# Reshaping a nanobody against a NadR/Ttd14 AAA domain protein

The nanobody covers a strand, an adjacent helix and nearby loops toward the C-terminus of its target, a NadR/Ttd14 AAA domain-containing protein from a Chloroflexota bacterium. Every structure and outcome here is a computed prediction, not a laboratory measurement.

Target sequence: MKDDDPARASQPEHTPLIAIVGPCASGKTTLASALRDQGYNARAIAQEHSNIRDLWQKFSHADVLVYLDVSLEGTRERRPAGRFDQERLAIQTKRLGHARQHSDLYIHTDHLRREDVLDYVLAYLGDQQAS

Starting nanobody: QVQLQESGGGLVQAGGSLRLSCAASGTSVSINDMGWYRQAPGKEREFVATIFRIGTLLYADSVKGRFTISRDNAKNTVYLQMNSLKPEDTAVYYCAVDNKAEGNKEYWGQGTQVTVSS

Predicted starting complex, target first:
């Protein structure tokens, strides 16, 4: 069995793939959707639910890895009815360790409005495209 | 241990200017995204400006055209030049970093008060 390479190279080289990871309630799905609305090729990767340390790398040929972080306090403010606790956050943080180390853009979202997070990523991506 | 020390705050008339400094130690401003935030009494802390490690700048809409963030890598210092100040800019200003060398551990300065009189 051969010839998977042409299928994997179907994306034009000038359309970067943006992978977004982070713990629950970090806003990664919302950010991915907002970026797609702007014409970017963005997807949220469920690294926080995987025991495969580099899941983000195995299923994504990402040109940019965005890590969205949130504290336990921030998680509780966003999902007050949720059952997320320190133990669950620690498990997800461990699963996210490899992605955290390899992130191109790390954003601690606790002190940002949702629109600020998008602007952070757009500013970063604009410079990458201009260089 | 990373330490961030803000300075340059004070009392100024509306329309005036101030330059804030954030001197960093324990890390390099050149390898990190460095940010300014502010908090007015009774309000949540809000984003003001970021200089990304790659050199790109980002500003909150409320300060665009009036504030300029910059850095001096040799002095390991980030600056916020604030022009055309308004009473609404009155706040404690903080610099902050998620230190790349420590897996993005969060550090904040102690803050510097900016008060803009009408």
């Amino acid at each position: 069995m051969k010839d998977d390479d042409p299928a994997r190279a179907s994306q034009p080289e000038h359309t970067p793939l943006i992978a977004i990871v982070g713990p629950c309630a970090s806003g990664k799905t919302t950010l991915a959707s907002a970026l797609r609305d702007q014409g970017y090729n963005a997807r949220a990767i469920a690294q926080e639910h995987s025991n495969i340390r580099d899941l983000w790398q195995k299923f994504s040929h990402a040109d940019v890895l965005v890590y969205l972080d949130v504290s336990l306090e921030g998680t509780r403010e966003r999902r007050p009815a949720g059952r997320f606790d320190q133990e669950r956050l620690a498990i997800q943080t461990k699963r996210l360790g490899h992605a955290r180390q390899h992130s191109d853009l790390y954003i601690h979202t606790d002190h940002l409005r949702r629109e600020d997070v998008l602007d952070y990523v757009l500013a970063y991506l604009g410079d990458q495209q201009a260089s | 241990q990373v330490q961030l020390q803000e300075s340059g705050g004070g009392l100024v008339q509306a329309g005036g200017s101030l330059r804030l400094s954030c001197a960093a130690s324990g890390t390099s401003v050149s390898i990190n995204d460095m940010g300014w935030y502010r908090q007015a009494p009774g309000k949540e802390r809000e984003f003001v400006a970021t200089i990304f490690r790659i050199g790109t700048l980002l500003y909150a809409d409320s300060v665009k055209g009036r504030f300029t963030i910059s850095r001096d890598n040799a002095k390991n210092t980030v600056y916020l030049q604030m022009n055309s100040l308004k009473p609404e800019d009155t706040a404690v200003y903080y610099c902050a970093v998620d230190n790349k060398a420590e897996g993005n551990k969060e550090y904040w300065g102690q803050g510097t008060q900016v008060t803009v009189s009408s």

Numbering runs sequentially along each chain, without an antibody scheme. Each round mutates the parent, the best design so far, which only an improved variant replaces.

Initially, the binder's CDR2 loop lies against target Tyr120, Ala123 and Tyr124 on the helix, while CDR3 meets target Tyr106 and His108 on the strand.

## The helix and the strand

Problem 1: Would you keep the R53G, L58I variant or drop it?

Solution: Drop it; predicted binding suffers greatly. In the parent, binder Arg53 hydrogen-bonds to the target's Asp104 backbone, and Leu58 rests on target Asp119, Tyr120 and Ala123. Glycine lacks a side chain and isoleucine branches differently, but the variant cannot be placed reliably enough to blame either.

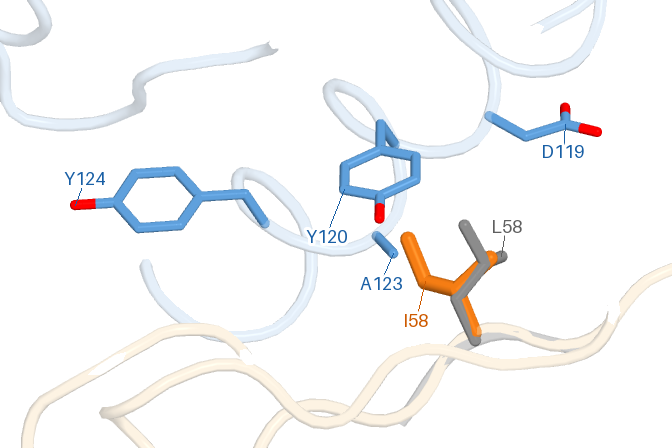
L58I on the parent's pose, with the old side chain gray, the new one orange, and target Asp119, Tyr120 and Ala123 blue. These views use one predicted model apiece and draw its polar contacts as dashes; some don't hold up in repeat predictions, and the text doesn't count them.

Problem 2: Can the L58D, N104R, E106A variant out-bind the parent?

Solution: No, it is predicted to fall far short, with no dependable pose. Alanine cannot make binder Glu106's hydrogen bonds to target His108 and His111. Repulsion may also contribute, since the new aspartate would approach target Asp119 and the new arginine target Arg100.

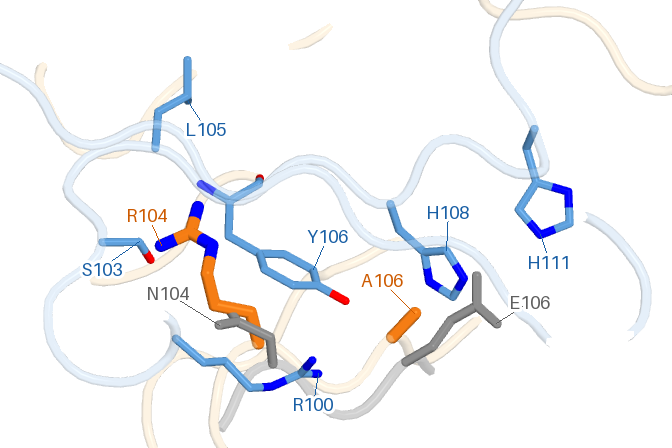
N104R and E106A on the parent's pose, beside target Arg100, Tyr106, His108 and His111.

Problem 3: Is binding gained or reduced with K100R, N104Y and E106S?

Solution: Gained, in the prediction, and this variant becomes the parent. Binder Asn104 touched only target Tyr106; tyrosine also reaches target Arg100 and hydrogen-bonds to Ser103. That plausibly outweighs the hydrogen bonds lost with binder Glu106. Binder position 100 only grazes the target, before and after.

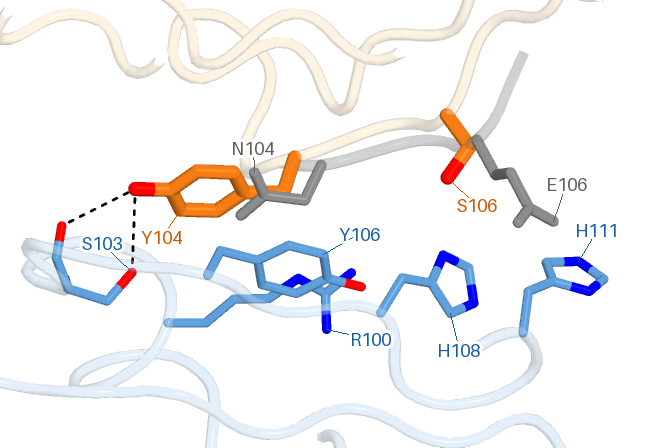
N104Y and E106S beside target Arg100, Ser103, Tyr106 and His108.

## Around target Ser103 and Tyr120

Problem 4: Can you tell whether T50G with Y104W improves or worsens binding?

Solution: It sharply worsens predicted binding, leaving the pose uncertain. Glycine removes the binder side chain leaning on target Tyr120, while the bulkier tryptophan lacks tyrosine's hydroxyl for bonding to target Ser103. Either could be responsible.

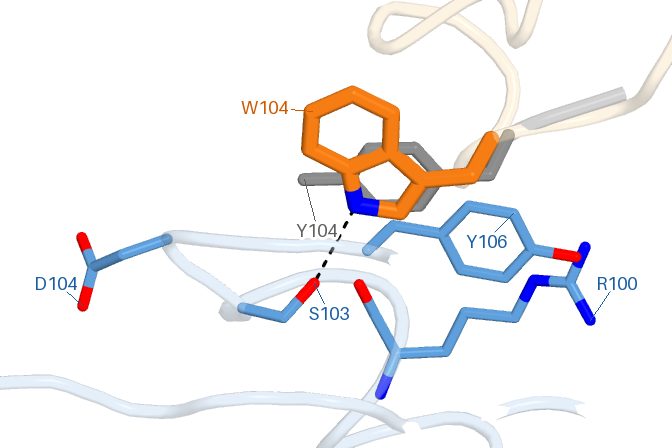
Y104W beside target Arg100, Ser103 and Tyr106.

Problem 5: Does the T50L, Y104T variant retain less affinity than the parent?

Solution: Yes, it is expected to retain far less, and no reliable complex emerges. Leucine may crowd target Tyr120, and threonine is probably too short to span target Arg100, Ser103 and Tyr106.

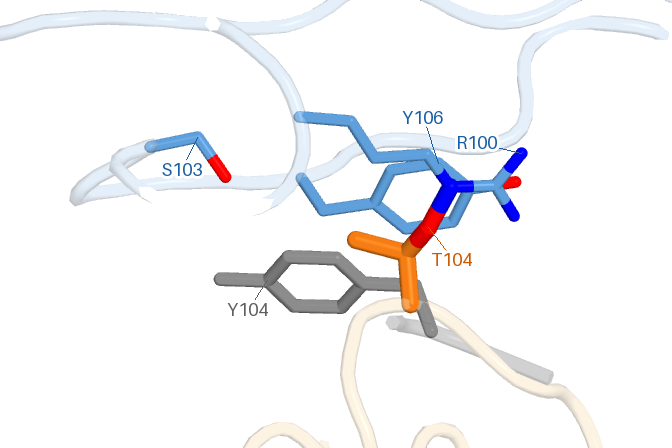
Y104T beside target Arg100, Ser103 and Tyr106.

Problem 6: Is T50G with R100H likely to harm binding?

Solution: Yes, it is predicted to be very harmful, with the binder's placement unclear. Binder Arg100 only brushes target Ser103, so suspicion falls on losing Thr50's contact with target Tyr120, though neither mutation is tested alone.

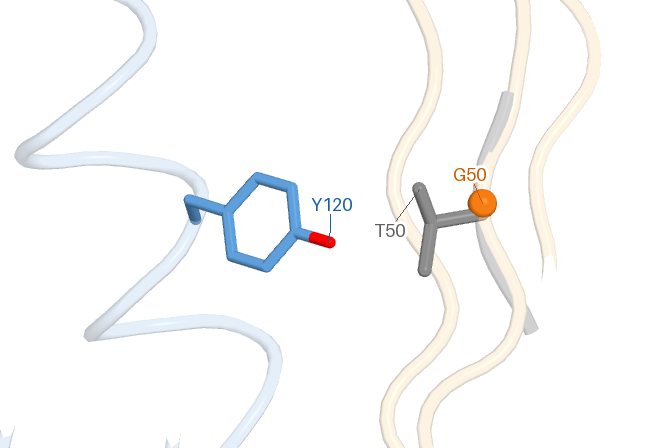
T50G on the parent's pose, beside target Tyr120.

Problem 7: Would you keep or drop the F52L, Y104H variant?

Solution: Keep it as the new parent; modelled binding improves greatly. Binder His104 still lies against target Arg100 and Tyr106 and bonds to Ser103's side chain, but its other hydrogen bond moves from the target's Ser103 backbone to that of Arg100. A compact ring with two nitrogens may suit this polar spot.

Binder Leu52 keeps target Tyr120 and Tyr124 but gives up Leu105 and Ala123. Elsewhere, binder Asp33 gains a hydrogen bond to target Tyr120, and binder Phe47 a backbone bond with target His111. The credit cannot be split between the mutations.

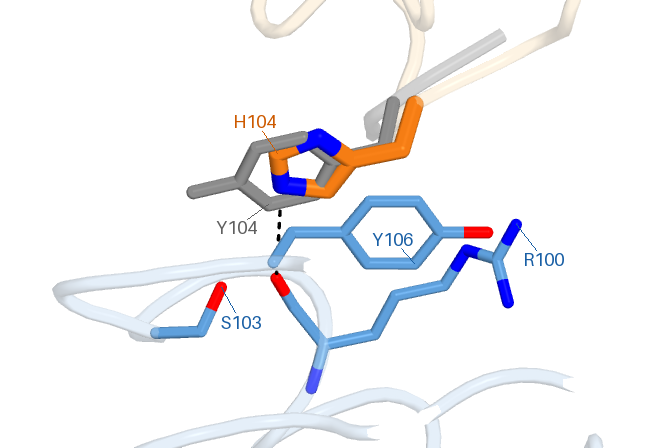
Y104H beside target Arg100, Ser103 and Tyr106.

Problem 8: Can the L52E, R100K, H104F variant bind better than the parent?

Solution: No, its computed binding falls far short, and its pose is unresolved. Glutamate would put a charge against target Tyr120 and Tyr124, and phenylalanine's ring cannot make histidine's hydrogen bonds. Both seem costlier than replacing the lightly engaged binder Arg100.

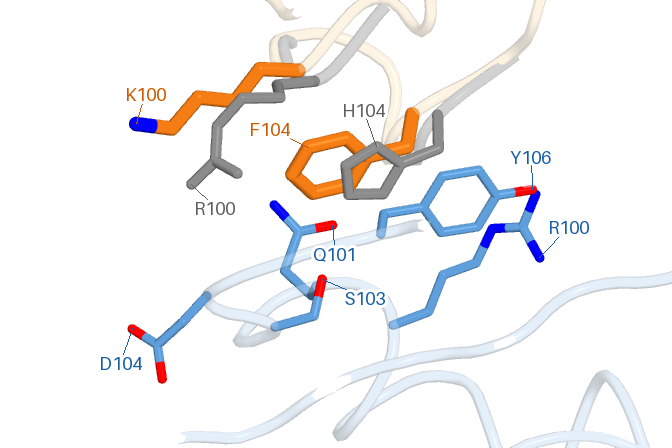
H104F and R100K on the parent's pose, beside target Arg100, Ser103, Asp104 and Tyr106.

## The helix face and the Asp104 loop

Problem 9: Is binding gained or reduced with L58R and H104Y?

Solution: Greatly reduced, by prediction. Binder Arg58 forms salt bridges with target Asp116 and Asp119, but the pose shifts and the binder's framework loses its contacts with target His111. Binder Tyr104 touches target Tyr106 and His108 without histidine's hydrogen bonds. New salt bridges apparently need not offset losses elsewhere.

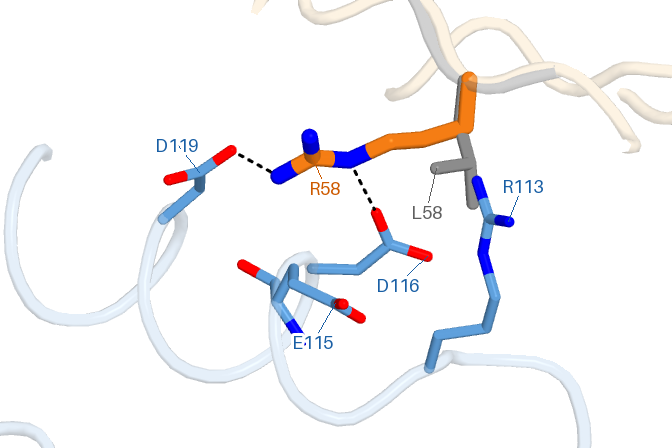
L58R with the parent laid onto the new pose, beside target Glu115, Asp116 and Asp119.

Problem 10: Do D33N and R100K improve or worsen binding?

Solution: They worsen predicted binding severely. Binder residue 33, in CDR1, leaves target Tyr120 for a hydrogen bond to the Tyr106 backbone. Binder Lys100 makes no lasting contact, and Arg53 loses its bond to target Asp104. Even conservative mutations can rearrange an interface.

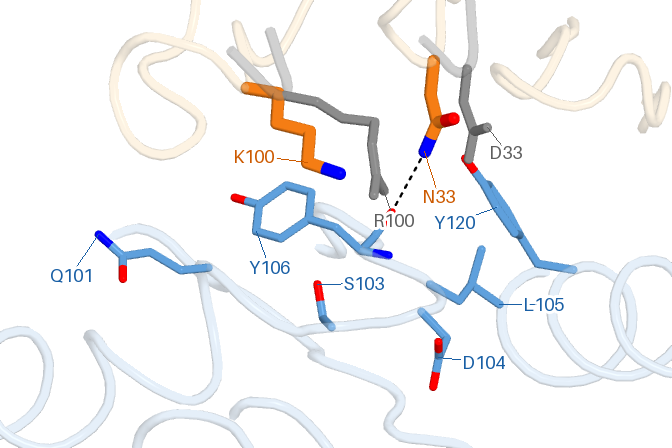
D33N and R100K beside target Asp104, Tyr106 and Tyr120.

Problem 11: Does the R53K, H104T variant hold less affinity than the parent?

Solution: Yes, far less is predicted, without a trustworthy pose. Lysine may not reproduce arginine's bond to the target's Asp104 backbone, and threonine may not bridge target Arg100 and Ser103 as histidine does.

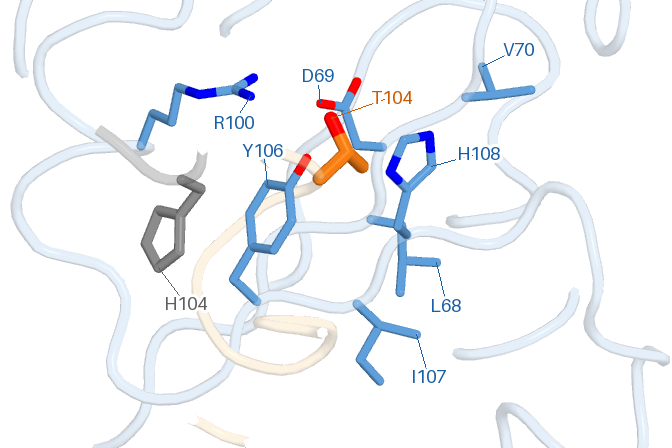
H104T on the parent's pose, beside target Arg100, Tyr106 and His108.

Problem 12: Are L52N, R53K and L58I likely to harm binding?

Solution: Yes, severe harm is expected. Asparagine puts a polar group where leucine met target Tyr120 and Tyr124, and the other mutations alter the partners of target Asp104 and Asp119. With no settled pose, the cause stays open.

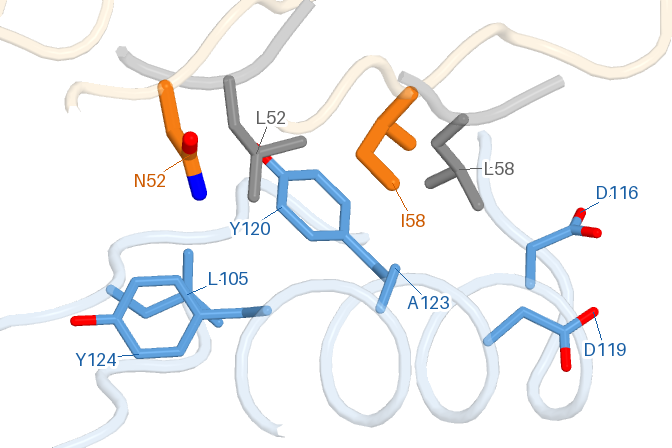
L58I and L52N beside target Asp119, Tyr120 and Tyr124.

Problem 13: Is the D33N, L52D variant one to keep?

Solution: No, drop it; computed binding suffers badly and no clear arrangement emerges. Both mutated residues touched target Tyr120, and burying aspartate's charge against that ring is probably costly.

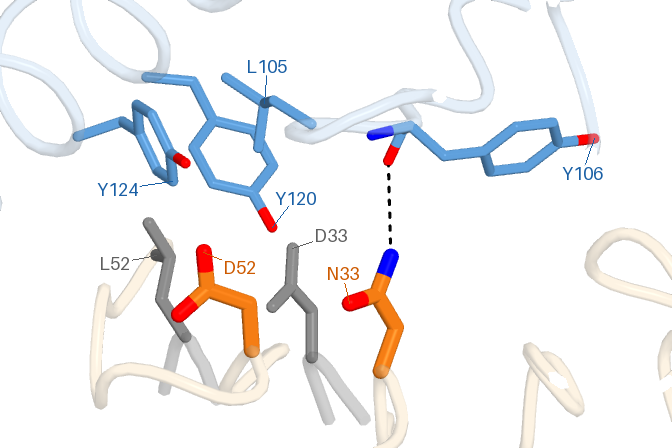
L52D and D33N beside target Leu105, Tyr120 and Tyr124.

## From target His108 across to Tyr124

Problem 14: Can the R53S, N99D, S106R variant out-bind the parent?

Solution: No, it is predicted to fall far behind. Binder Ser53 loses the bond to target Asp104, and binder Arg106 touches target His108 without serine's hydrogen bond. Binder position 99 has no stable contact either way. Although hydrogen bonds appear elsewhere, binder Asp33 also leaves target Tyr120.

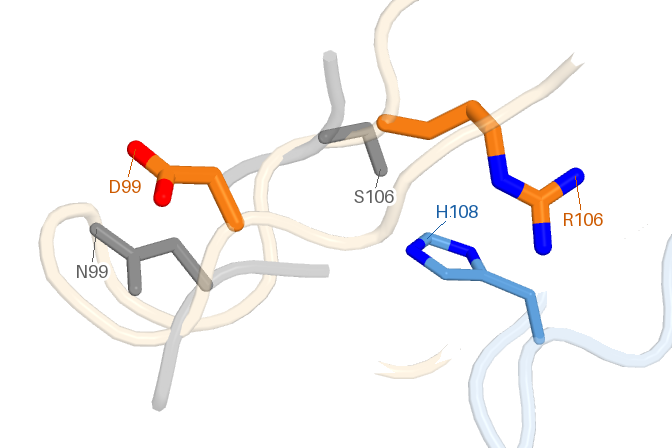
S106R and N99D with target His108.

Problem 15: Is binding gained or reduced with L52F and L58R?

Solution: Gained, as modelled, making this the parent. The restored binder Phe52 covers target Leu105 and Ala123 as well as Tyr120 and Tyr124. Binder Arg58 lies along target Tyr120 and Ala123, without the salt bridges of round 9.

The pose shifts: binder Arg53 gains a salt bridge with target Asp104, and binder Thr56 bonds to the target's Tyr124 backbone. Binder Asp33 and Tyr37 release target Tyr120 and His111, respectively. The effect of L58R seems to depend on the residues accompanying it.

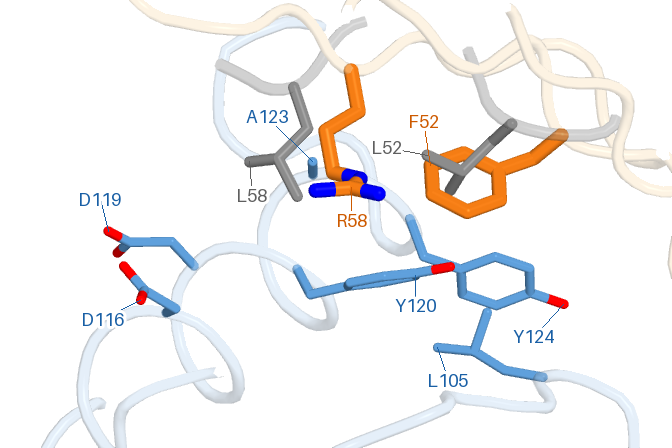
L52F and L58R beside target Leu105, Tyr120, Ala123 and Tyr124.

Problem 16: Can you tell whether L57Y, R58E and R100Y improve or worsen binding?

Solution: They worsen predicted binding greatly, leaving no credible pose. Glutamate may be repelled by target Asp119. Binder Arg100 now hydrogen-bonds to target Gln101 and Ser103, which tyrosine could disturb, whereas binder Leu57 hardly meets the target.

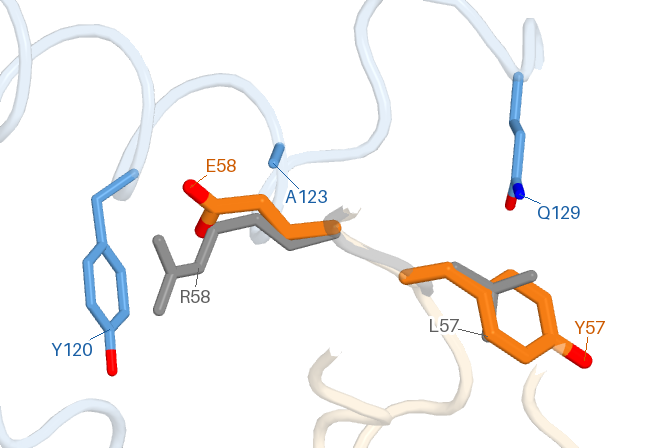
R58E and L57Y on the parent's pose, beside target Tyr120, Ala123 and Gln129.

Problem 17: Does the F52L, R58V, H104Q variant retain less affinity than the parent?

Solution: Yes, its predicted affinity is far lower. In a shifted pose, binder Leu52 keeps only target Tyr120, binder Val58 moves to target Leu112, and binder Gln104 keeps only target Tyr106. The salt bridge to target Asp104 disappears too. F52L was part of the gain in round 7, again suggesting that context matters.

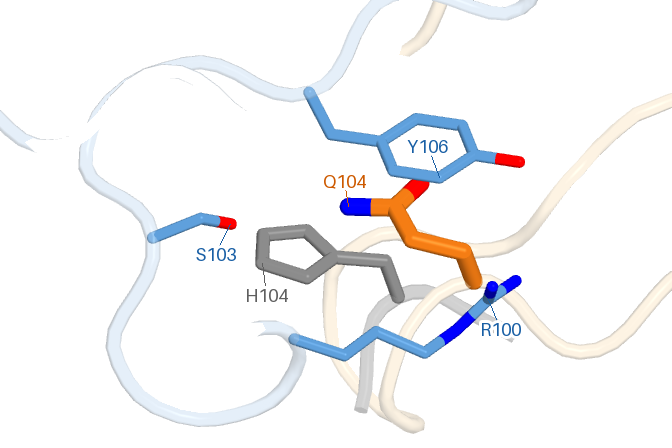
H104Q beside target Arg100, Ser103 and Tyr106.

## The whole interface

The best design comes from round 15. It carries L58R, K100R, N104H and E106S, has a confidently modelled interface, and is predicted to bind far better than the start.

Final nanobody: QVQLQESGGGLVQAGGSLRLSCAASGTSVSINDMGWYRQAPGKEREFVATIFRIGTLRYADSVKGRFTISRDNAKNTVYLQMNSLKPEDTAVYYCAVDNRAEGHKSYWGQGTQVTVSS

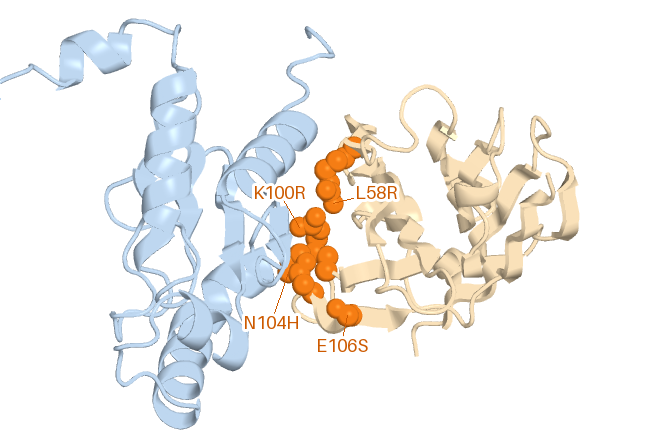
The final complex, target pale blue and binder pale orange, with side chains that differ from the start as orange spheres.

Because mutations always come in groups, preferences at single positions are inferences. Against the target's Tyr120 to Tyr124 helix face, the predictions favor a hydrophobic binder residue 52, finally phenylalanine, supported by Ile54, Thr56 and, depending on context, leucine or arginine at 58. They also favor binder Arg53 opposite target Asp104.

In CDR3, they favor a hydrogen-bonding ring at 104, especially histidine, against target Arg100, Ser103 and Tyr106. Binder Asp98 bonds to target His108, while binder Arg100 and Gly103 add backbone hydrogen bonds.

The predictions disfavor variants with acidic binder residues at 52 or 58, a small polar residue at 52, asparagine at 33, or replacements for Thr50 or Arg53. At binder position 104, variants with arginine, tryptophan, phenylalanine, threonine or glutamine all fare poorly.